# Designing a minibinder for a Lichenibacterium transcriptional regulator

The binder covers a helix of this transcriptional regulator from Lichenibacterium, along with neighboring loops. The surface mixes hydrophobic side chains and small residues with charged groups.

Target sequence: MTPVQVRMARAALDMTAEELSKEAGLSPEDVAQLERGGQEGIASARLRTTFEGAGIAFLDADGVRYDPRLTMAKTVPLEEMNSYNDE

Starting binder: SEKELRMRQIQIEVLNDMFDAYDDFEKYKLSPEEAIKNFNKKLEKYKKVLSKKSIEEIKKLFKKLVYSKGTEDFQSSLDEIVDYIKFKIN

Modelled complex:
């Protein structure tokens, strides 16, 4: 996952760097590093996991593909369903 | 399907628990044995939604990851556990 791919993926999701850092469980500094210099390891794997969970696919030719039908963010959280719906 | 979405949710949760456990290993400078024990404890909540085989393989791969720290095998070990959780748990 290249710095350009990271910037493309964030733009496709229409997320700020701050929103992305919260979603990925990363510091804003980690997100900034991955967008500019990139790094391997845990931070990169976290960010990739977050993007893929939101519907991003990373392509070998430095591209990204976005399919919003793969995102988990569109479903009602199970906590809300349990607390609202009667038992 | 709903079953596929539920499994995808479990996969993401397991991945995040694994990342957290590895980051704690580095942040608090835990021994390998302590880091492995902590992650194995996090996996207890998945025993009712994942097969015993899947849980055992995740434990094995996390142990491999922890002992690969600082070696040229670290990235491949990380890729291996990530790919297993994404594509092979049941």
């Amino acid at each position: 996952m290249t710095p350009v791919q990271v910037r493309m993926a964030r733009a496709a999701l229409d997320m700020t760097a701050e929103e992305l850092s919260k979603e990925a469980g990363l510091s804003p500094e980690d997100v900034a590093q991955l967008e500019r210099g990139g790094q391997e390891g845990i931070a990169s794997a976290r960010l990739r996991t977050t993007f893929e969970g939101a519907g991003i696919a990373f392509l070998d030719a430095d591209g990204v593909r976005y399919d919003p039908r793969l995102t988990m963010a569109k479903t009602v959280p199970l906590e809300e369903m349990n607390s609202y719906n009667d038992e | 399907s709903e079953k596929e979405l539920r499994m995808r949710q479990i996969q993401i949760e397991v991945l995040n628990d694994m990342f957290d456990a590895y980051d704690d290993f580095e942040k608090y400078k835990l021994s390998p044995e302590e880091a492995i024990k902590n992650f194995n404890k996090k996996l207890e909540k998945y025993k009712k939604v994942l097969s015993k085989k899947s849980i055992e393989e995740i434990k094995k791969l996390f142990k491999k990851l922890v002992y690969s720290k600082g070696t040229e095998d670290f990235q491949s070990s990380l890729d291996e556990i990530v790919d297993y959780i994404k594509f092979k748990i049941n």

All structures and effects on binding come from modeling, and none has been tested experimentally. Every substitution is made in the binder, and each design is compared with the parent sequence, the best one so far.

## The middle of binder helix 1

Asn16 grazes the target's Arg46, while Phe19 lies against target Ile42, Ala45, Arg46 and Thr49. What follows from Asn16 to Phe with Phe19 to Val?

Prediction: The design underperforms badly in silico, with no reliable binding arrangement. Either substitution could be responsible.

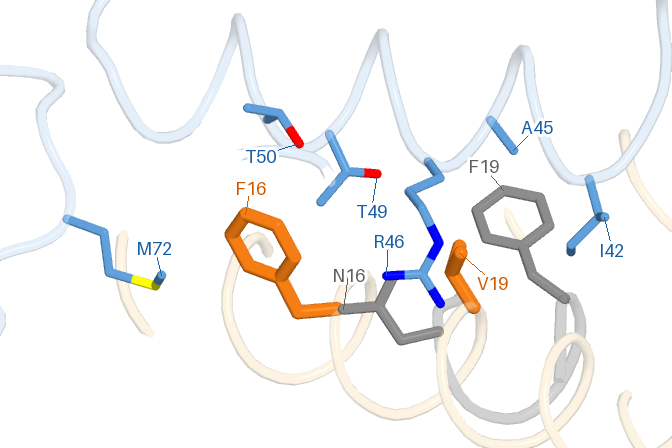
Phe19 to Val and Asn16 to Phe near target Ile42, Arg46 and Thr49, with old side chains gray, new ones orange and target residues blue. These views use one predicted model apiece and draw its polar contacts as dashes; the text counts only contacts that most of the models share.

Leu15 touches target Thr49, Asp20 forms a salt bridge with target Arg46, and Tyr22 meets target Ile42. How do Leu15 to Met, Phe19 to Tyr, Asp20 to Ser and Tyr22 to Lys fare together?

Prediction: Predicted binding is greatly reduced, and the model cannot place the binder confidently. Losing both a charge pair and hydrophobic contact may explain it.

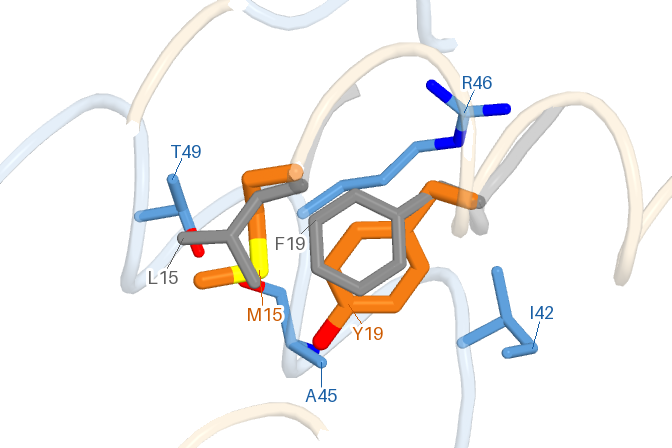
Phe19 to Tyr and Leu15 to Met, overlaid on the parent's pose beside target Ile42, Arg46 and Thr49.

Ile12 only brushes target Gly53 and Met72. What does Ile12 to Tyr do?

Prediction: Predicted binding is essentially unchanged, so Ile12 stays. The ring reaches target Thr49, Glu52 and Gly53, but binder Arg8 loses its hydrogen bond to the target's Glu52 backbone, perhaps canceling the gain.

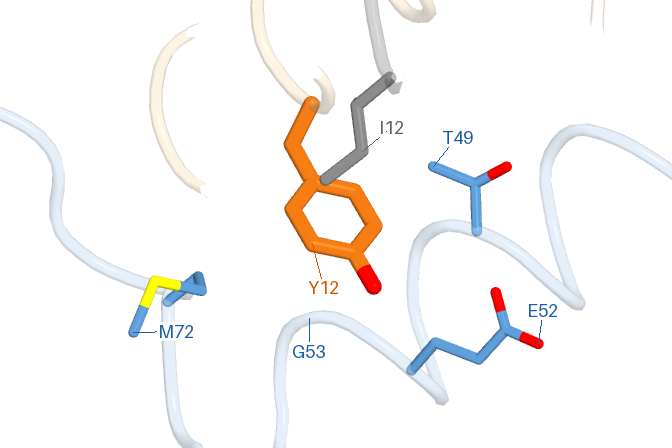
Ile12 to Tyr beside target Thr49, Glu52, Gly53 and Met72.

What about Phe19 to Val alone, where the ring spans the target from Ile42 to Thr49?

Prediction: The design is far inferior by the score and has no dependable pose. Valine is hydrophobic but probably too short to cover this patch.

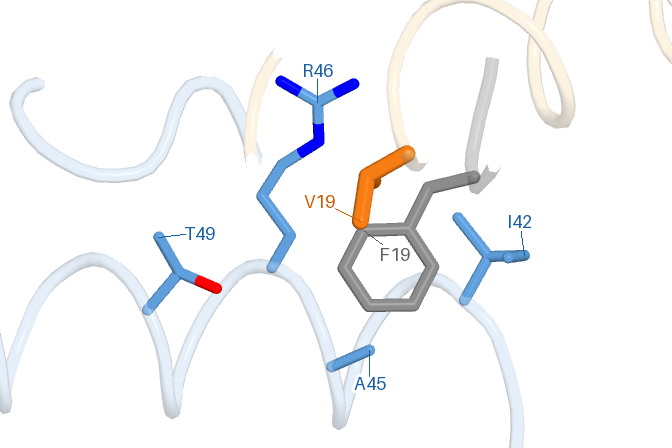
Phe19 to Val facing target Ile42, Ala45, Arg46 and Thr49.

And Asn16 to Phe alone, at the position that skims target Arg46?

Prediction: This design outperforms the parent sequence in silico and replaces it. Phe16 rests on target Ala24, Thr49 and Thr50, likely burying methyl groups that asparagine left uncovered. The earlier double substitution's poor result therefore points to Val19.

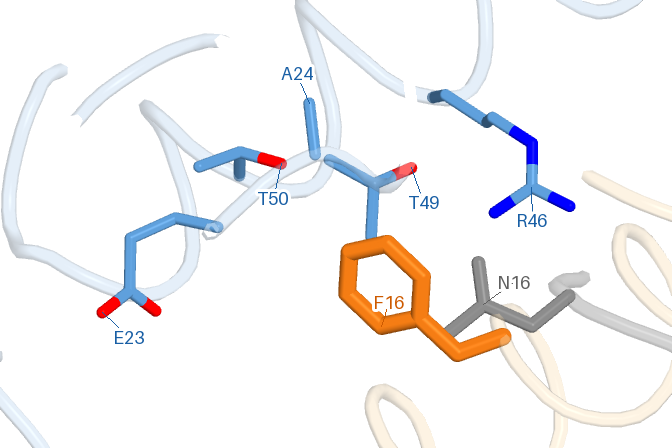
Asn16 to Phe among target Ala24, Arg46, Thr49 and Thr50.

## Helix 4 and the start of helix 1

Arg8 hydrogen-bonds to the target backbone at Glu52 and Leu70, and binder Leu78 covers target Gly41 and Ile42. With Leu15 on target Thr49 and Asp20 paired with target Arg46, what comes of Arg8 to Tyr, Leu15 to Phe, Asp20 to Arg and Leu78 to Tyr?

Prediction: The combination is predicted to be severely damaging, leaving the binder's position uncertain. Arg20 may repel target Arg46, and tyrosine is unlikely to reproduce Arg8's hydrogen bonds.

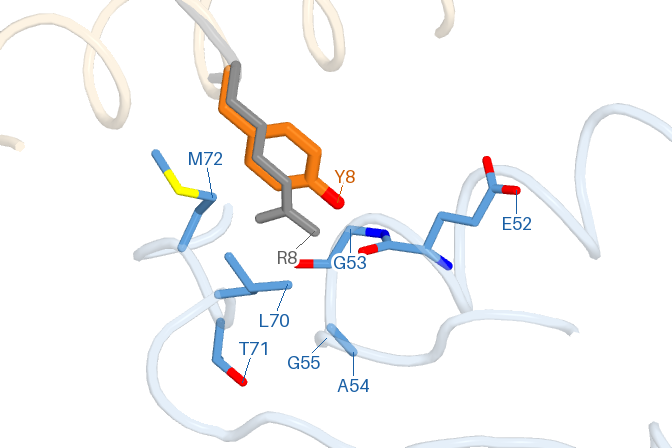
Arg8 to Tyr, overlaid on the parent's pose near target Glu52, Leu70 and Met72.

Glu2 has no lasting target contact, Ile12 meets target Gly53, Phe19 covers its usual patch, and Lys86 pairs with target Glu52. How does a design with Glu2 to Leu, Ile12 to Leu, Phe19 to Met and Lys86 to Gly perform?

Prediction: It underperforms by a wide margin in silico, without a trustworthy pose. The missing ring, the lost salt bridge and glycine's tendency to weaken helices could each contribute.

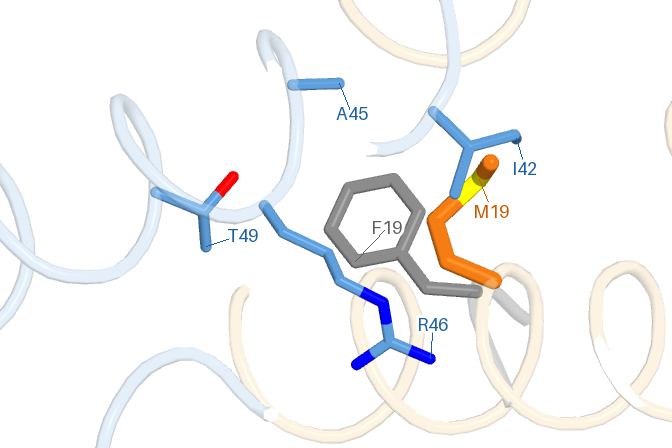
Phe19 to Met, overlaid on the parent's pose against target Ile42, Ala45, Arg46 and Thr49.

Leu5 contacts target Met72, while Gln75 touches target Glu40 and hydrogen-bonds to the target's Gly41 backbone. What is the effect of Leu5 to Phe with Gln75 to Leu?

Prediction: Predicted binding is improved, and both substitutions are carried forward. The binder shifts, Phe5 reaches target Thr75, and Leu75 stays against target Glu40 without the hydrogen bond. Extra nonpolar contact may help, though neither substitution is tested alone.

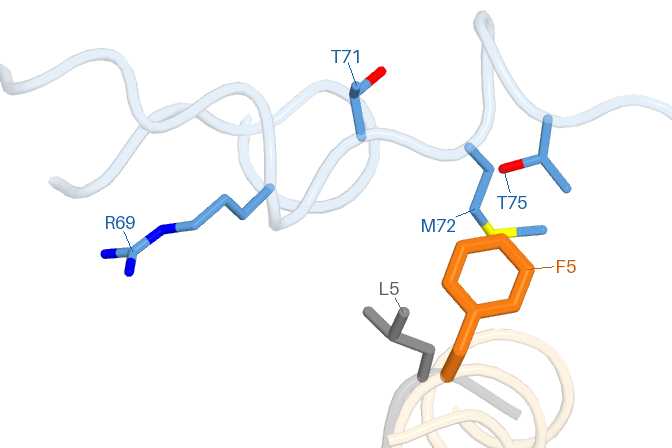
Leu5 to Phe near target Arg69, Met72 and Thr75.

Phe5 now lies on target Thr75, and Asp20 still pairs with target Arg46. What happens with Phe5 to Leu and Asp20 to Glu?

Prediction: The design is much inferior by the score. In a shifted pose, Leu5 only grazes target Arg69 and Leu70, Glu20 holds no contact, and Phe16 leaves target Ala24. Ile12 gains packing, apparently too little to compensate. Keeping the negative charge evidently does not guarantee the salt bridge.

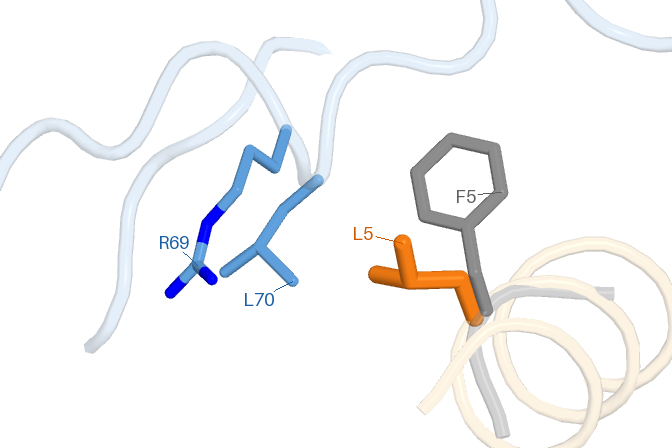
Phe5 to Leu near target Arg69 and Leu70, with the parent overlaid on the new pose.

## The rim of the interface

Glu13 makes no consistent contact with the target. What does Glu13 to Met do?

Prediction: Predicted binding is sharply reduced, and no convincing pose emerges. The contacts do not explain this.

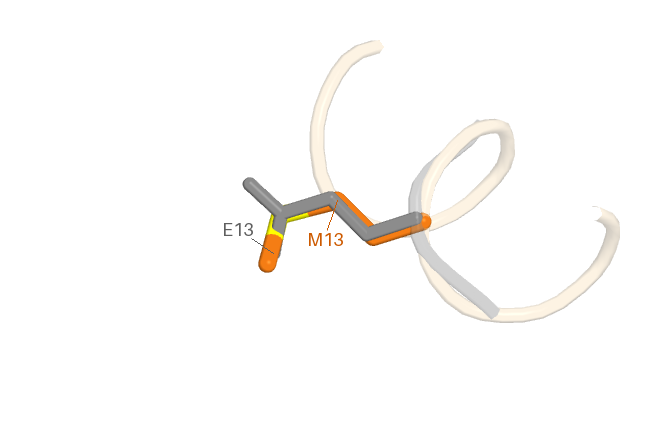
Glu13 to Met, overlaid on the parent's pose, with no target residue close enough to draw.

Glu72, in a binder loop, also lacks a steady target partner. How does the charge reversal Glu72 to Lys fare?

Prediction: It is predicted to be tolerated, with no real gain, and is not kept. The pose shifts, but lysine finds no partner either, which probably explains the indifference.

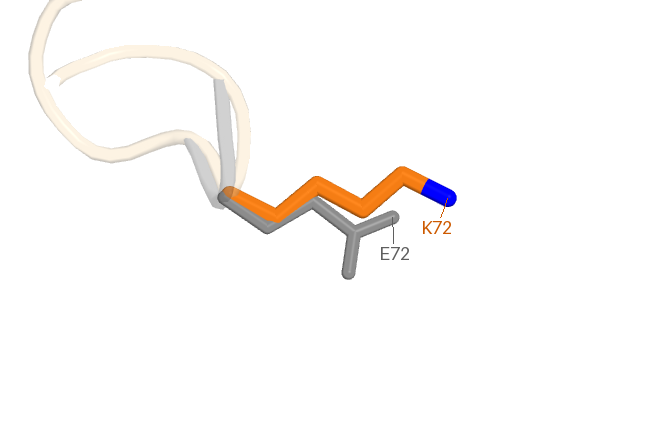
Glu72 to Lys, with the parent overlaid on the new pose and no target residue close enough to draw.

## Across helices 1 and 4

Phe5 touches target Thr75, Ile12 skims target Thr49 and Gly53, Asp23 pairs with target Arg46, and Leu78 covers target Gly41 and Ile42. What results from Phe5 to Lys, Ile12 to Leu, Asp23 to Tyr and Leu78 to Phe?

Prediction: The design underperforms heavily in silico and docks differently. Lys5 has no stable contact, Leu12 brushes target Ala12, Tyr23 hydrogen-bonds to target Asp60, and Phe78 meets target Val4, Arg7 and Met8. These contacts seem a poor replacement for the original ones.

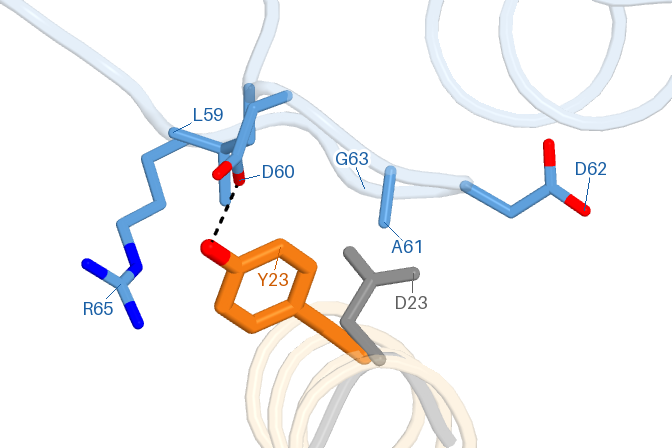
Asp23 to Tyr near target Leu59, Asp60 and Ala61, with the parent overlaid on the new pose.

Leu78 sits on target Gly41 and Ile42, and Lys86 pairs with target Glu52 while lying near the like-charged target Arg48. What do Leu78 to Ala and Lys86 to Ser do?

Prediction: The pair is predicted to be strongly damaging. Ala78 scarcely reaches target Gly41 and Ala45, and Ser86 only brushes target Glu52. The binder shifts and picks up contacts elsewhere, but Arg8 loses its bond to target Glu52 and Phe19 leaves target Thr49. The short side chains probably loosen helix 4's hold.

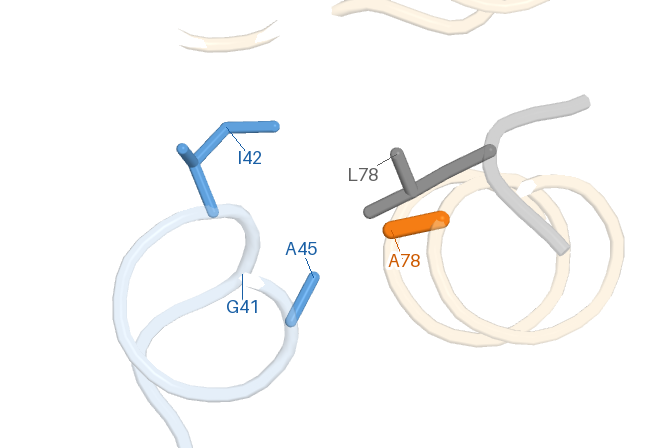
Leu78 to Ala beside target Gly41, Ile42 and Ala45.

Gln9 lightly touches target Met72, and Phe19 lies on the target helix. What follows from Gln9 to Leu with Phe19 to Gln?

Prediction: Predicted binding is much reduced, with no reliable placement. A polar amide likely suits Phe19's patch poorly, although Leu9 may contribute too.

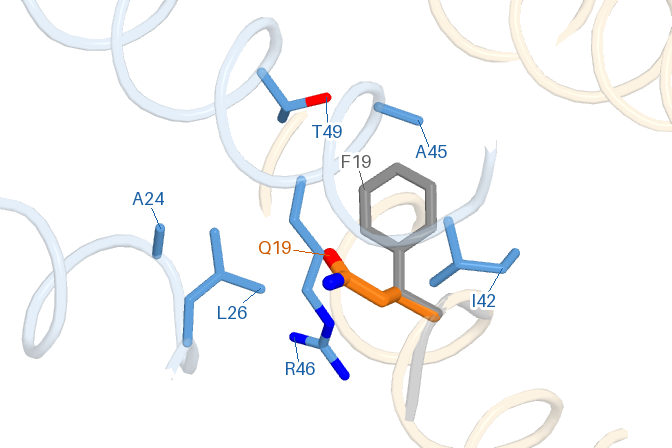
Phe19 to Gln, overlaid on the parent's pose near target Ile42, Ala45, Arg46 and Thr49.

Phe16 covers target Ala24, Thr49 and Thr50, and Tyr22 contacts target Ile42. How do Phe16 to Glu and Tyr22 to Phe perform?

Prediction: The design is far inferior by the score, and its pose is unresolved. Putting a charge against methyl groups seems a likelier cause than removing Tyr22's hydroxyl.

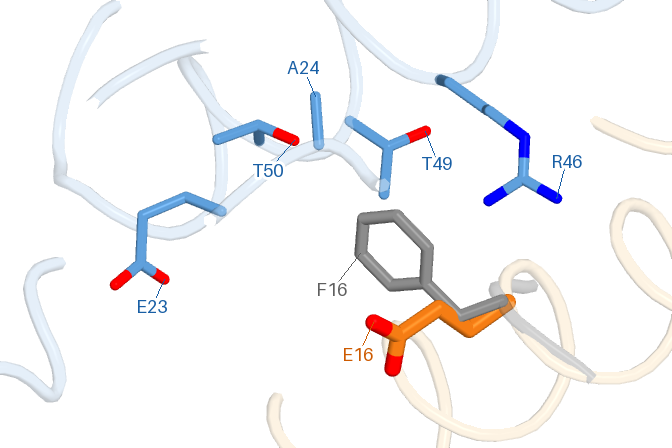
Phe16 to Glu, overlaid on the parent's pose near target Glu23, Ala24, Thr49 and Thr50.

Ile12 skims target Thr49 and Gly53, while Glu13, Val14 and Asp79 have no lasting target contacts. What comes of Ile12 to Tyr, Glu13 to Met, Val14 to Leu and Asp79 to Glu?

Prediction: The combination is predicted to be advantageous and is kept. In a shifted pose, Tyr12 lies between the target's helix (Thr49, Gly53) and its tail (Met72, Ala73, Lys74). Met13 meets target Thr75, Val76, Leu78 and Met81, which binder Gln9 and Ile10 help cover by joining it at Met81. Leu14 and Glu79 find no steady partners. On earlier parents, Tyr12 alone was neutral and Met13 alone very damaging, so they may engage the tail cooperatively, though no design isolates the pair.

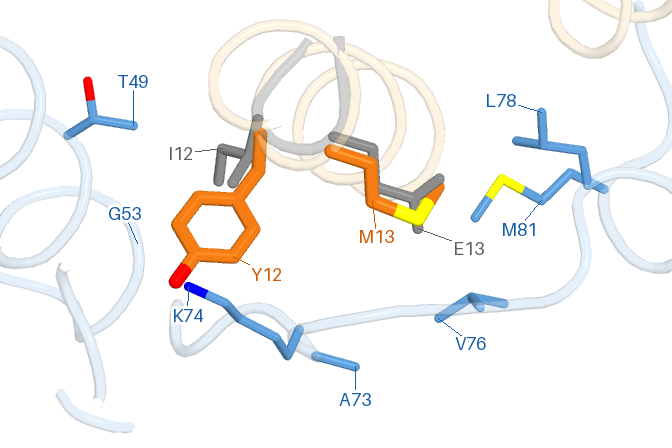
Ile12 to Tyr and Glu13 to Met near target Thr49, Ala73, Val76 and Met81, with the parent overlaid on the new pose.

## What the target asks of a binder

This last design is the best overall, far superior to the start by the score, with a confidently modeled interface.

Final binder: SEKEFRMRQIQYMLLFDMFDAYDDFEKYKLSPEEAIKNFNKKLEKYKKVLSKKSIEEIKKLFKKLVYSKGTEDFLSSLEEIVDYIKFKIN

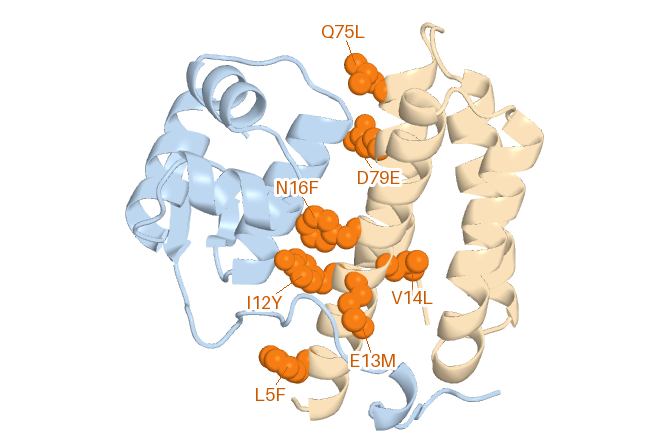
The final complex, with the target pale blue, the binder pale orange and side chains that differ from the start as orange spheres.

The predictions favor large aromatic side chains on the target's helical face: binder Phe19 over target Ile42 to Thr49, and Phe16 over target Ala24, Thr49 and Thr50. These positions have the clearest support from single substitutions. Binder Leu15, Tyr22, Phe74, Leu75 and Leu78 extend the nonpolar contact.

Around this core, the favored designs keep Asp20 and Asp23 for target Arg46, Lys86 for target Glu52, and Arg8 for backbone hydrogen bonds, although none is tested alone. The target's tail appears to reward bulky, largely nonpolar residues, with Phe5, Tyr12 and Met13 working alongside Gln9 and helix 2.

The predictions argue against shrinking Phe19 or introducing Met13 by itself. More tentatively, they disfavor a charge at binder position 16, disrupting the salt bridges, and either shrinking or enlarging binder Leu78.